Designing a minibinder against an Acer CTLH domain-containing protein

The target is a CTLH domain-containing protein from Acer, the maples, and the sequence used here may be just one domain of it. Its binding site is a mostly helical surface, bordered by loops, that mixes hydrophobic side chains with charged ones.

Target sequence: MGSVEEERSLLEEGLTQLLEFALCYLEKSKFHSDDFTMQEELIYLILQFLDEENFKETLHKLELETKVYFDMDYVVECMINRKWDHVEKYLSAFTKMDDNRYSMDVFSRIQKQKHFEAVYRQEKHPSNPEKGHECDATILKMLLEENPILQEKLKFPSIDKSRLKKLIKQAHEGRSSPALNGDGVPKNRKEIL

Starting binder, 63 residues long: NEEELDFMNEFLEFIDEYVEAMVENSDDMSEEEDEEMDAQFEKEYDEFIDKYFSYKKKKKKKQ

Folding the sequences together gives this model.
């Protein structure tokens, strides 16, 4: 009776609500990042949370949608498991085939391998799909590591875990601020909607 | 644009045709013939890439 689609939908709704709450709180708190990376910093914190909690499917989907971090380990895992459609979809979020020679080479090698596997499976026994001109994941990894478009996105920044906990605590206190306060300080202010 | 899409479709078709030829001829080809086929593919591959990026560079200059 339980549905995987219902569980996935509830998880996606919960993540969307968390993201909206965190973004709203950051805007109201006047978070002091003077550059355009404030949203990126929040995204990295969420990615770290998803990874630590082992939400791998959600993690990789968010990586693909936000495009701030290129998860080489995930891509290599997909290559090893011959999930070329997953590799193409993920890579396409970060670069187009015609962006530069490195991107062209990676997409072309993937296309070649996909077509080889499709043709080989039709004409040969499917129990031996690895025979022939197999694409080397090591070469693809090297091309990705040397691609200028990806280089700044290969490193996950050092994230202060206590910062996320502070943001959540501040958001909770903002939503349900107690009317009661200690002596000596006026507490009848309602400055924030 | 349409010209870039046409180039990319032609390029991908070229790759697919090479793979089909490689599979169809794999049982009949010696190692030397396979290497010659691979070398010809790499030459044509490099020519496609050089032509495309040269086109993009000229288009960027006109802007």
């Amino acid at each position: 009776m339980g549905s995987v689609e219902e569980e996935r939908s509830l998880l996606e709704e919960g993540l969307t609500q968390l993201l909206e709450f965190a973004l709203c709180y950051l805007e109201k708190s006047k978070f002091h990042s003077d550059d355009f990376t404030m949203q990126e910093e929040l995204i990295y914190l969420i990615l770290q949370f998803l990874d630590e909690e082992n939400f791998k499917e959600t993690l990789h989907k968010l990586e693909l949608e936000t495009k701030v971090y290129f998860d080489m380990d995930y891509v290599v895992e997909c290559m090893i498991n011959r999930k070329w459609d997953h590799v193409e979809k993920y890579l396409s979020a970060f670069t187009k085939m015609d962006d530069n020679r490195y991107s062209m080479d990676v997409f072309s090698r993937i296309q070649k391998q996909k077509h080889f596997e499709a043709v080989y499976r039709q004409e040969k026994h499917p129990s031996n799909p690895e025979k022939g001109h197999e694409c080397d994941a090591t070469i693809l990894k090297m091309l990705l590591e040397e691609n200028p478009i990806l280089q700044e996105k290969l490193k996950f920044p050092s994230i202060d875990k206590s910062r996320l906990k502070k943001l959540i605590k501040q958001a909770h206190e903002g939503r349900s601020s107690p009317a009661l306060n200690g002596d000596g300080v006026p507490k009848n202010r309602k400055e924030i909607l | 644009n349409e010209e870039e899409l046409d180039f990319m479709n032609e390029f991908l078709e070229f790759i697919d045709e090479y793979v089909e030829a490689m599979v169809e001829n794999s049982d009949d080809m010696s190692e030397e013939e396979d290497e010659e086929m691979d070398a010809q593919f790499e030459k044509e591959y490099d020519e496609f890439i050089d032509k495309y990026f040269s086109y993009k560079k000229k288009k960027k200059k006109k802007q």

Every structure and every effect on binding described here comes from computation rather than measurement.

At one end of the target's site, M97 and M104 form a hydrophobic patch beside the acidic D98 and the basic R101. The middle presents D105, S108, Q111 and K112, and the far end H115, F116, V119 and K124. The binder lays two helices along this surface. Helix 1 runs the length of the site, from its M8 and F11 on the methionine patch to its D27 near target K124. Helix 2 runs back, from its F41 on target K112 to its K56 at target D98.

In each round, a script introduces one or more mutations into the parent sequence, meaning the best design so far. All mutations are in the binder.

Round 1. M8K, I15V and V19W together give a far poorer predicted binder, and the starting design remains the parent. In the parent, M8 rests on target M97 and M104, I15 on S108 and K112, and V19 among K112, H115 and F116. The variant cannot be placed reliably on the target, so its contacts are unknown. A charge on the methionine patch and an oversized ring at position 19 are both plausible causes.

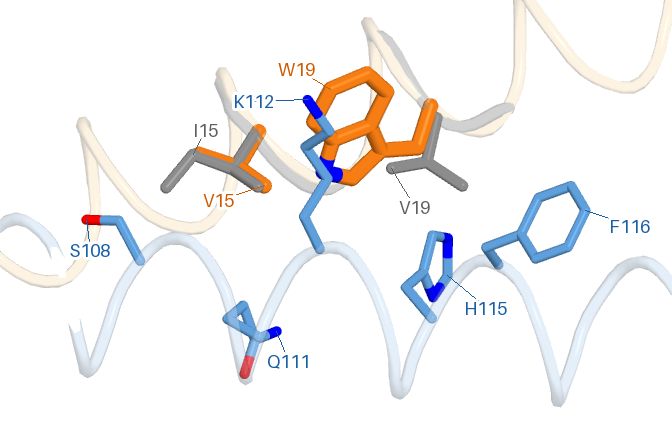
V19W and I15V overlaid on the parent's pose near target S108, Q111, K112, H115 and F116, with old side chains gray, new ones orange and target residues blue. In every panel, a dashed line is a polar contact in that particular model; a bond that most other predictions lack is treated as absent in the text.

Round 2. D27H ranks about the same as the parent sequence and is not kept. D27, on helix 1, forms a salt bridge with target K124, whereas the histidine only grazes target H125. The bridge seems to contribute little, as is common for charge pairs at the wet edge of an interface.

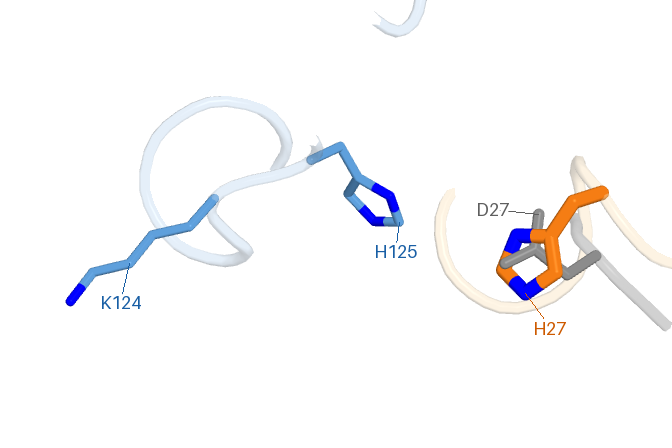
D27H beside target K124 and H125.

Round 3. V19I is strongly disfavored by the calculation and is dropped. The valine nestles against target K112, H115 and F116, but with isoleucine no dependable binding arrangement emerges. Both residues are hydrophobic and branched, and they differ by just one methylene group, which suggests a snug space. That would also fit the result with tryptophan in round 1.

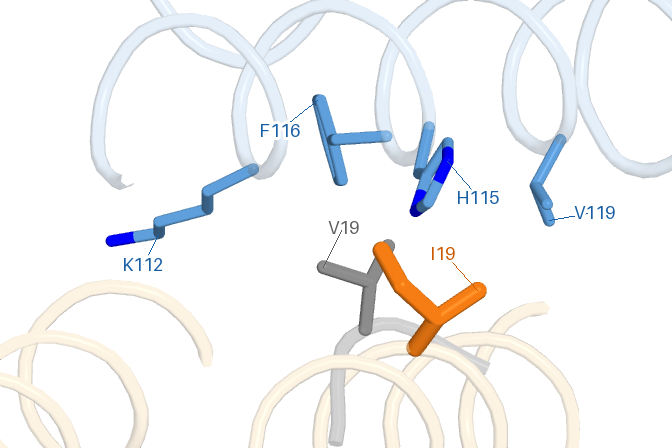
V19I among target K112, H115, F116 and V119.

Round 4. With F11I, I15S and E20H, the design comes out level in the prediction, so the parent stands. Position 11 moves from target M97 and M104 to S108. S15 still touches target K112 but not S108, and H20 lies against V119 where E20 hydrogen-bonds to H115. Elsewhere, binder E4 and F7 reach target M97, while D16 leaves H115 and V19 leaves K112. Helix 1 appears to settle differently, with gains offsetting losses.

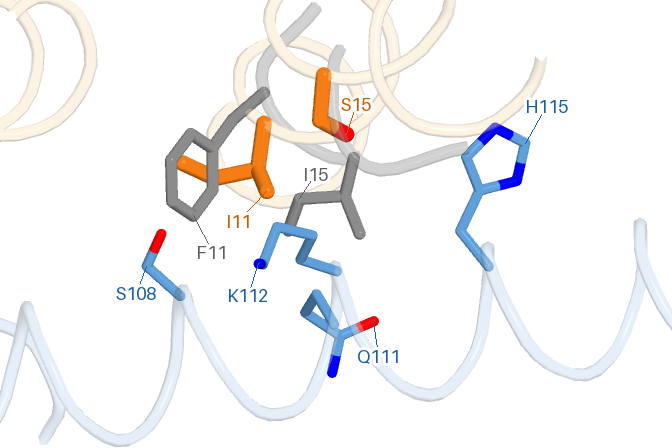
F11I and I15S near target S108, Q111, K112 and H115, with the parent overlaid on the new pose.

Round 5. The combination of M8F, D16A and E20D ranks far worse and is discarded. In the parent, D16 hydrogen-bonds to target Q111 and E20 to target H115, and both lean on the H115 ring. Alanine cannot make such a side-chain bond, aspartate has less reach than glutamate, and phenylalanine brings a rigid ring to the methionine patch. The variant's placement is uncertain, and any of these changes could be responsible.

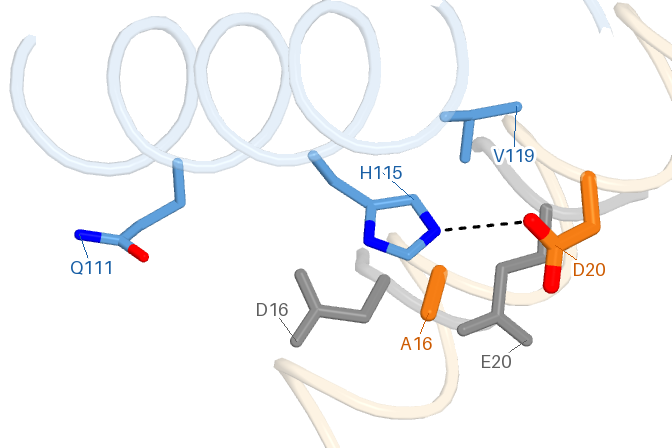
E20D and D16A with target Q111, H115 and V119.

Round 6. D46S is expected to make a weaker binder, and the parent keeps its aspartate. On helix 2, D46 forms a salt bridge with target R101, while the short, neutral serine makes no lasting contact. Losing that charge pair with nothing in return probably explains the decline.

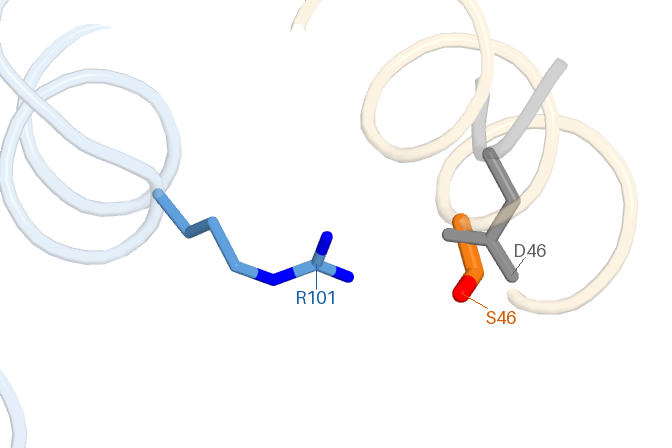
D46S beside target R101.

Round 7. D50Y comes out far behind in the prediction and is set aside. D50, a helical turn beyond D46, only brushes target R101, yet the tyrosine variant has no well-defined position on the target. So slight a contact does not explain so large an effect, although the lost negative charge or the added bulk may matter.

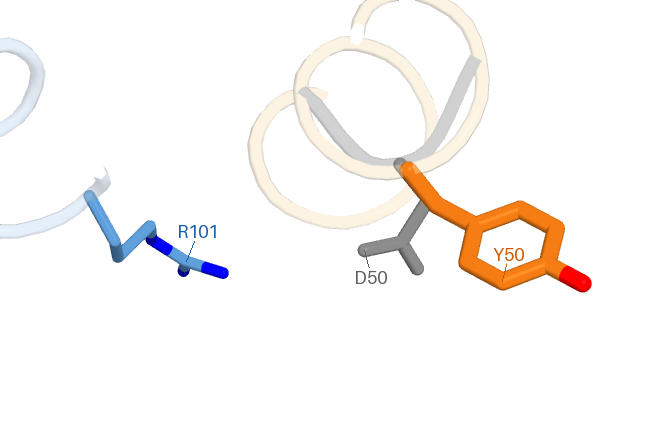
D50Y overlaid on the parent's pose near target R101.

Round 8. K56N yields a much poorer predicted binder, so the lysine stays. From helix 2, K56 engages target D98 through both a salt bridge to its side chain and a hydrogen bond to its backbone. The variant's complex is too uncertain to read, but asparagine is shorter and uncharged, and presumably cannot hold this loop residue in the same way.

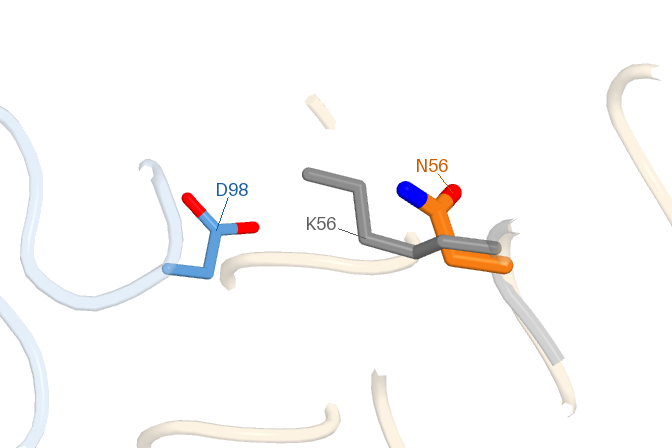
K56N overlaid on the parent's pose near target D98.

Round 9. The calculation heavily disfavors I15V, D16N and D46K as a set, leaving the parent unchanged. The original residues meet target S108 and K112, Q111 and H115, and R101, respectively, and no trustworthy contacts are available for their replacements. D46K is a reasonable suspect because it turns attraction to an arginine into likely repulsion, but this round does not isolate it.

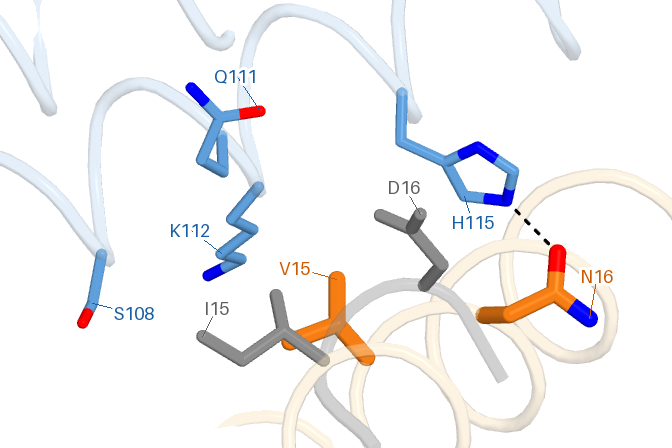
I15V and D16N with target S108, Q111, K112 and H115.

Round 10. E20A alone ranks far worse and is not adopted. The glutamate both hydrogen-bonds to target H115 and lies against it, and with alanine the binder finds no convincing placement. Position 20 may need enough length to reach the target. That fits the histidine tolerated in round 4 and the shorter aspartate in round 5, though both come with other mutations.

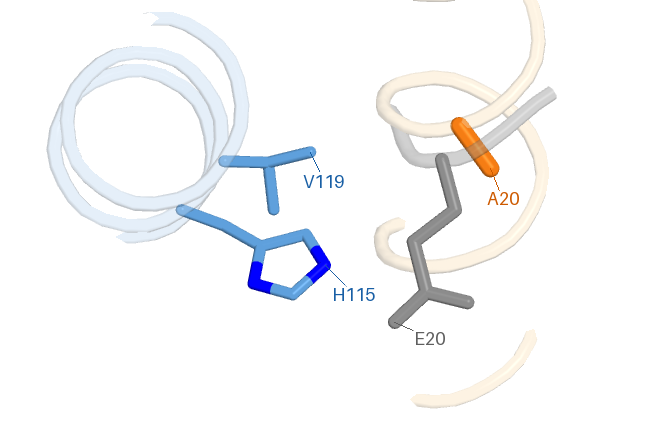
E20A near target H115 and V119.

Round 11. D16N gives a better predicted binder, which becomes the parent sequence. Like the aspartate, N16 hydrogen-bonds to target Q111 and rests on H115, so the contacts alone do not explain the gain. A neutral amide of nearly the same shape may cost less to withdraw from water than a carboxylate does. This mutation is also part of round 9, which shows how a poorly ranked set can conceal a useful change.

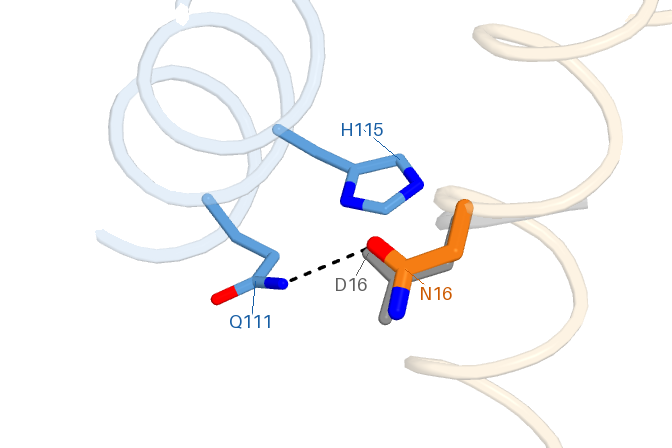
D16N with target Q111 and H115.

Round 12. L12M, Y18E and K56E put the design far behind the new parent in the prediction, and none is retained. In the parent, L12 touches target Q111, Y18 lies along K112, and K56 pairs with D98. The variant cannot be positioned with confidence. K56E would set one negative charge against another, a likely liability given round 8, though the other mutations may contribute.

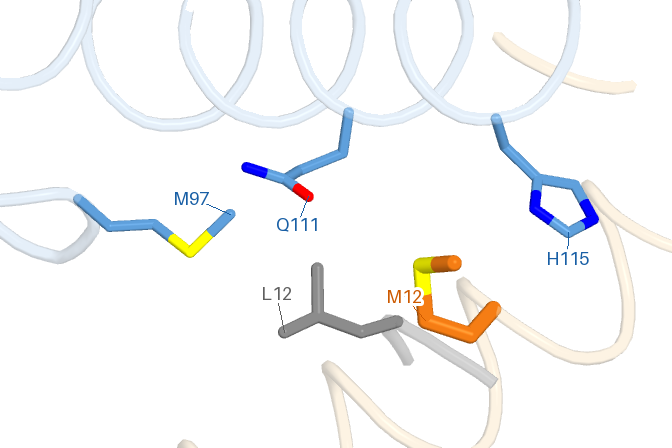
L12M near target M97, Q111 and H115.

Round 13. A variant with V19N, F41L and K56P is expected to be a much weaker binder and is dropped. Its binding geometry is unresolved, so the parent's contacts are the only guide. Asparagine puts a polar group where V19 meets target K112, H115 and F116, and proline removes the salt bridge to target D98 and may distort helix 2. F41 only skims target K112 in this parent, making F41L a less obvious cause.

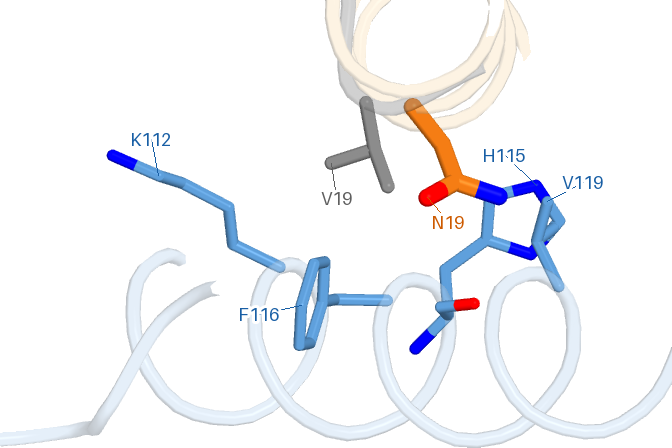
V19N overlaid on the parent's pose among target K112, H115, F116 and V119.

Round 14. M8I, F11L and K62A are favored by the calculation, and all three join D16N in the parent sequence. Where M8 and F11 each contact target M97 and M104, I8 and L11 settle on M104 alone. Binder Y45 also comes to lie against target D105, while position 62 has no persistent contact before or after. Branched aliphatic side chains may fit well around M104, but the gain can only be assigned to the set.

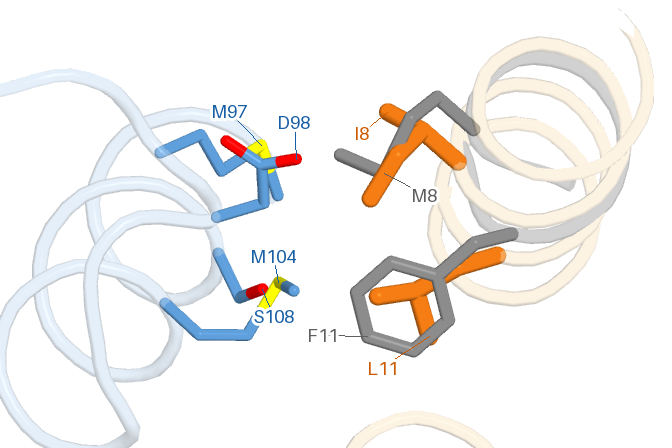
F11L and M8I with target M97, D98, M104 and S108.

Round 15. F53E ranks far worse, and the phenylalanine is retained. Its ring, on helix 2, sits among target D98, N100, R101 and M104, whereas the glutamate variant gives no reliable complex. An acid might look like a good partner for R101, but this spot seems to need a broad nonpolar face, and target D98 could repel the new charge.

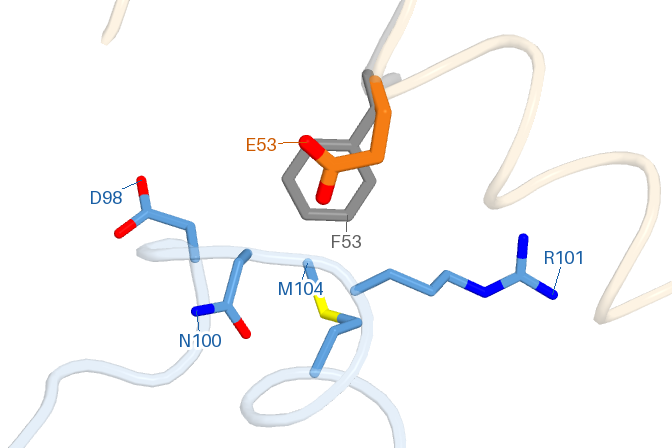
F53E overlaid on the parent's pose among target D98, N100, R101 and M104.

Round 16. M37V, D46M and K51D leave the ranking essentially unchanged and are not carried forward. Positions 37 and 51 make no stable target contact in either form. M46 gives up the bridge to target R101 and only grazes D105 and R109. Meanwhile, binder E42 gains a salt bridge with target R109, and Y45 touches R109 and hydrogen-bonds to the D105 backbone. On helix 1, I15 and N16 lose contacts with target Q111, and V19 with K112. The new helix 2 interactions may supply compensation that D46S lacks.

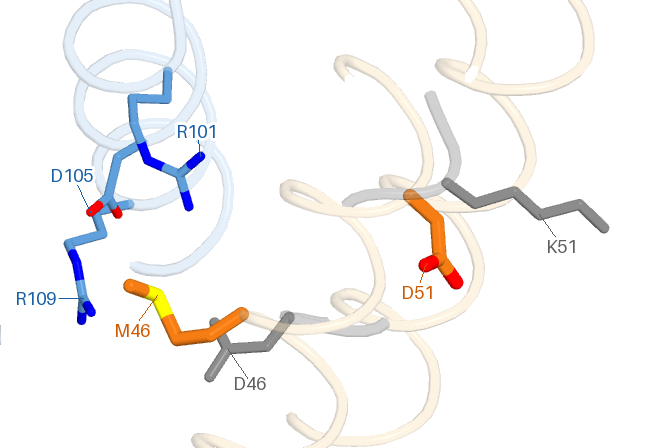
D46M and K51D with target R101, D105 and R109.

Round 17. With I15V, D38E and K61A, the prediction is roughly a tie, so the parent stays. V15 keeps target Q111 and K112 but loses S108. D38 is only in marginal contact with target H133, while the longer E38 forms a salt bridge with K112. Position 61 remains unengaged, and binder I8 shifts from target M104 to D98. Valine is tolerated at position 15 here, hinting that its companions drive the losses in rounds 1 and 9.

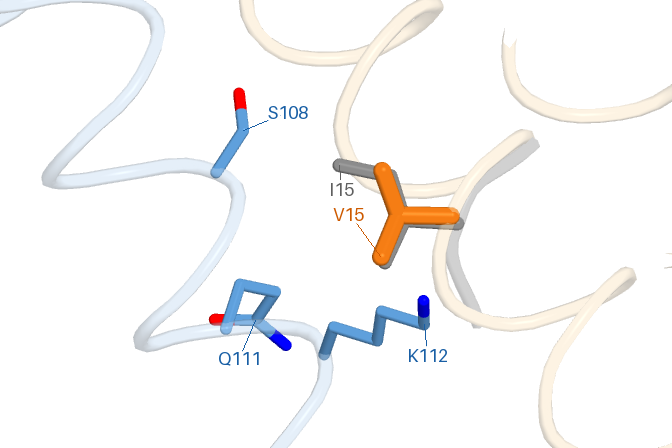
I15V near target S108, Q111 and K112.

Round 18. K56H is a poorer predicted binder than the parent and is not kept. The histidine loses both the salt bridge and the backbone hydrogen bond to target D98 and finds no steady partner. Binder I8 also leaves target M104, while D27 gains a hydrogen bond to target S127. As with asparagine, a shorter and largely neutral side chain seems unable to do the lysine's job.

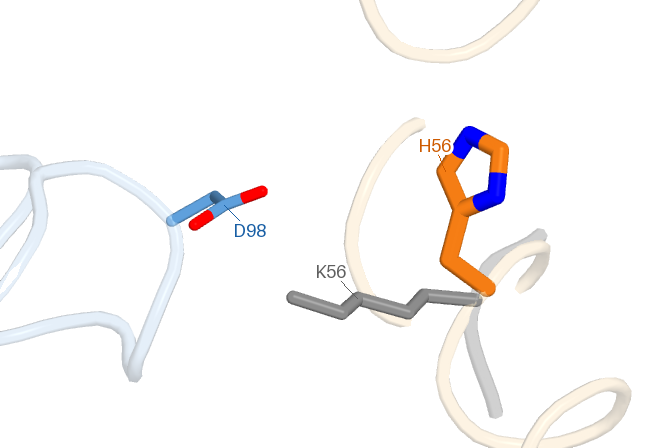
K56H beside target D98.

The best design overall is the one from round 14, carrying M8I, F11L, D16N and K62A. It ranks far better than the starting design, and its interface is predicted with confidence.

Final sequence: NEEELDFINELLEFINEYVEAMVENSDDMSEEEDEEMDAQFEKEYDEFIDKYFSYKKKKKKAQ

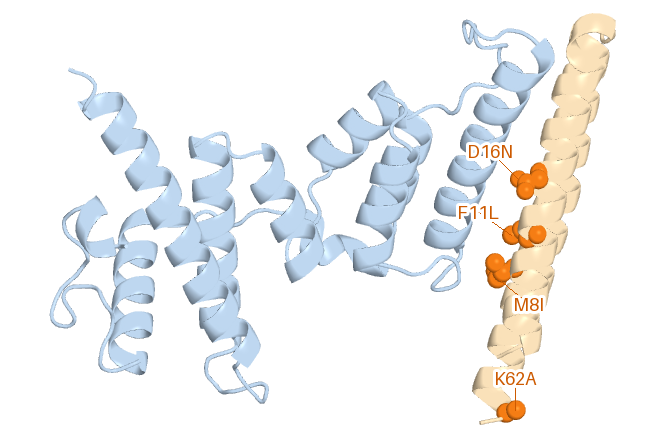
The final complex, with the target pale blue, the binder pale orange and the side chains that differ from the start shown as orange spheres.

Against this target, the predictions favor a hydrophobic stripe along helix 1, with I8 and L11 on target M104, L12 and I15 leading into the middle of the site, and V19, M22 and V23 around target F116. Position 19 looks especially demanding: valine is preferred even to isoleucine, and larger or polar residues are best avoided. Positions 11 and 15 appear more forgiving. Beside the stripe, the calculation prefers a neutral amide at 16 to hydrogen-bond with target Q111, and a side chain with reach at 20, such as the glutamate that meets target H115.

On helix 2, the predictions favor keeping the aromatic F53 against target R101 and M104, with Y45, I49 and Y52 extending the modelled interface. Charges should complement the target's, with lysine at 56 for D98 and aspartates at 46 and 50, both of which pair with R101 in the final design. Replacing any of these charged residues on its own is disfavored, as is putting an acid at 53, whereas the peripheral bridge from binder D27 to target K124 appears dispensable.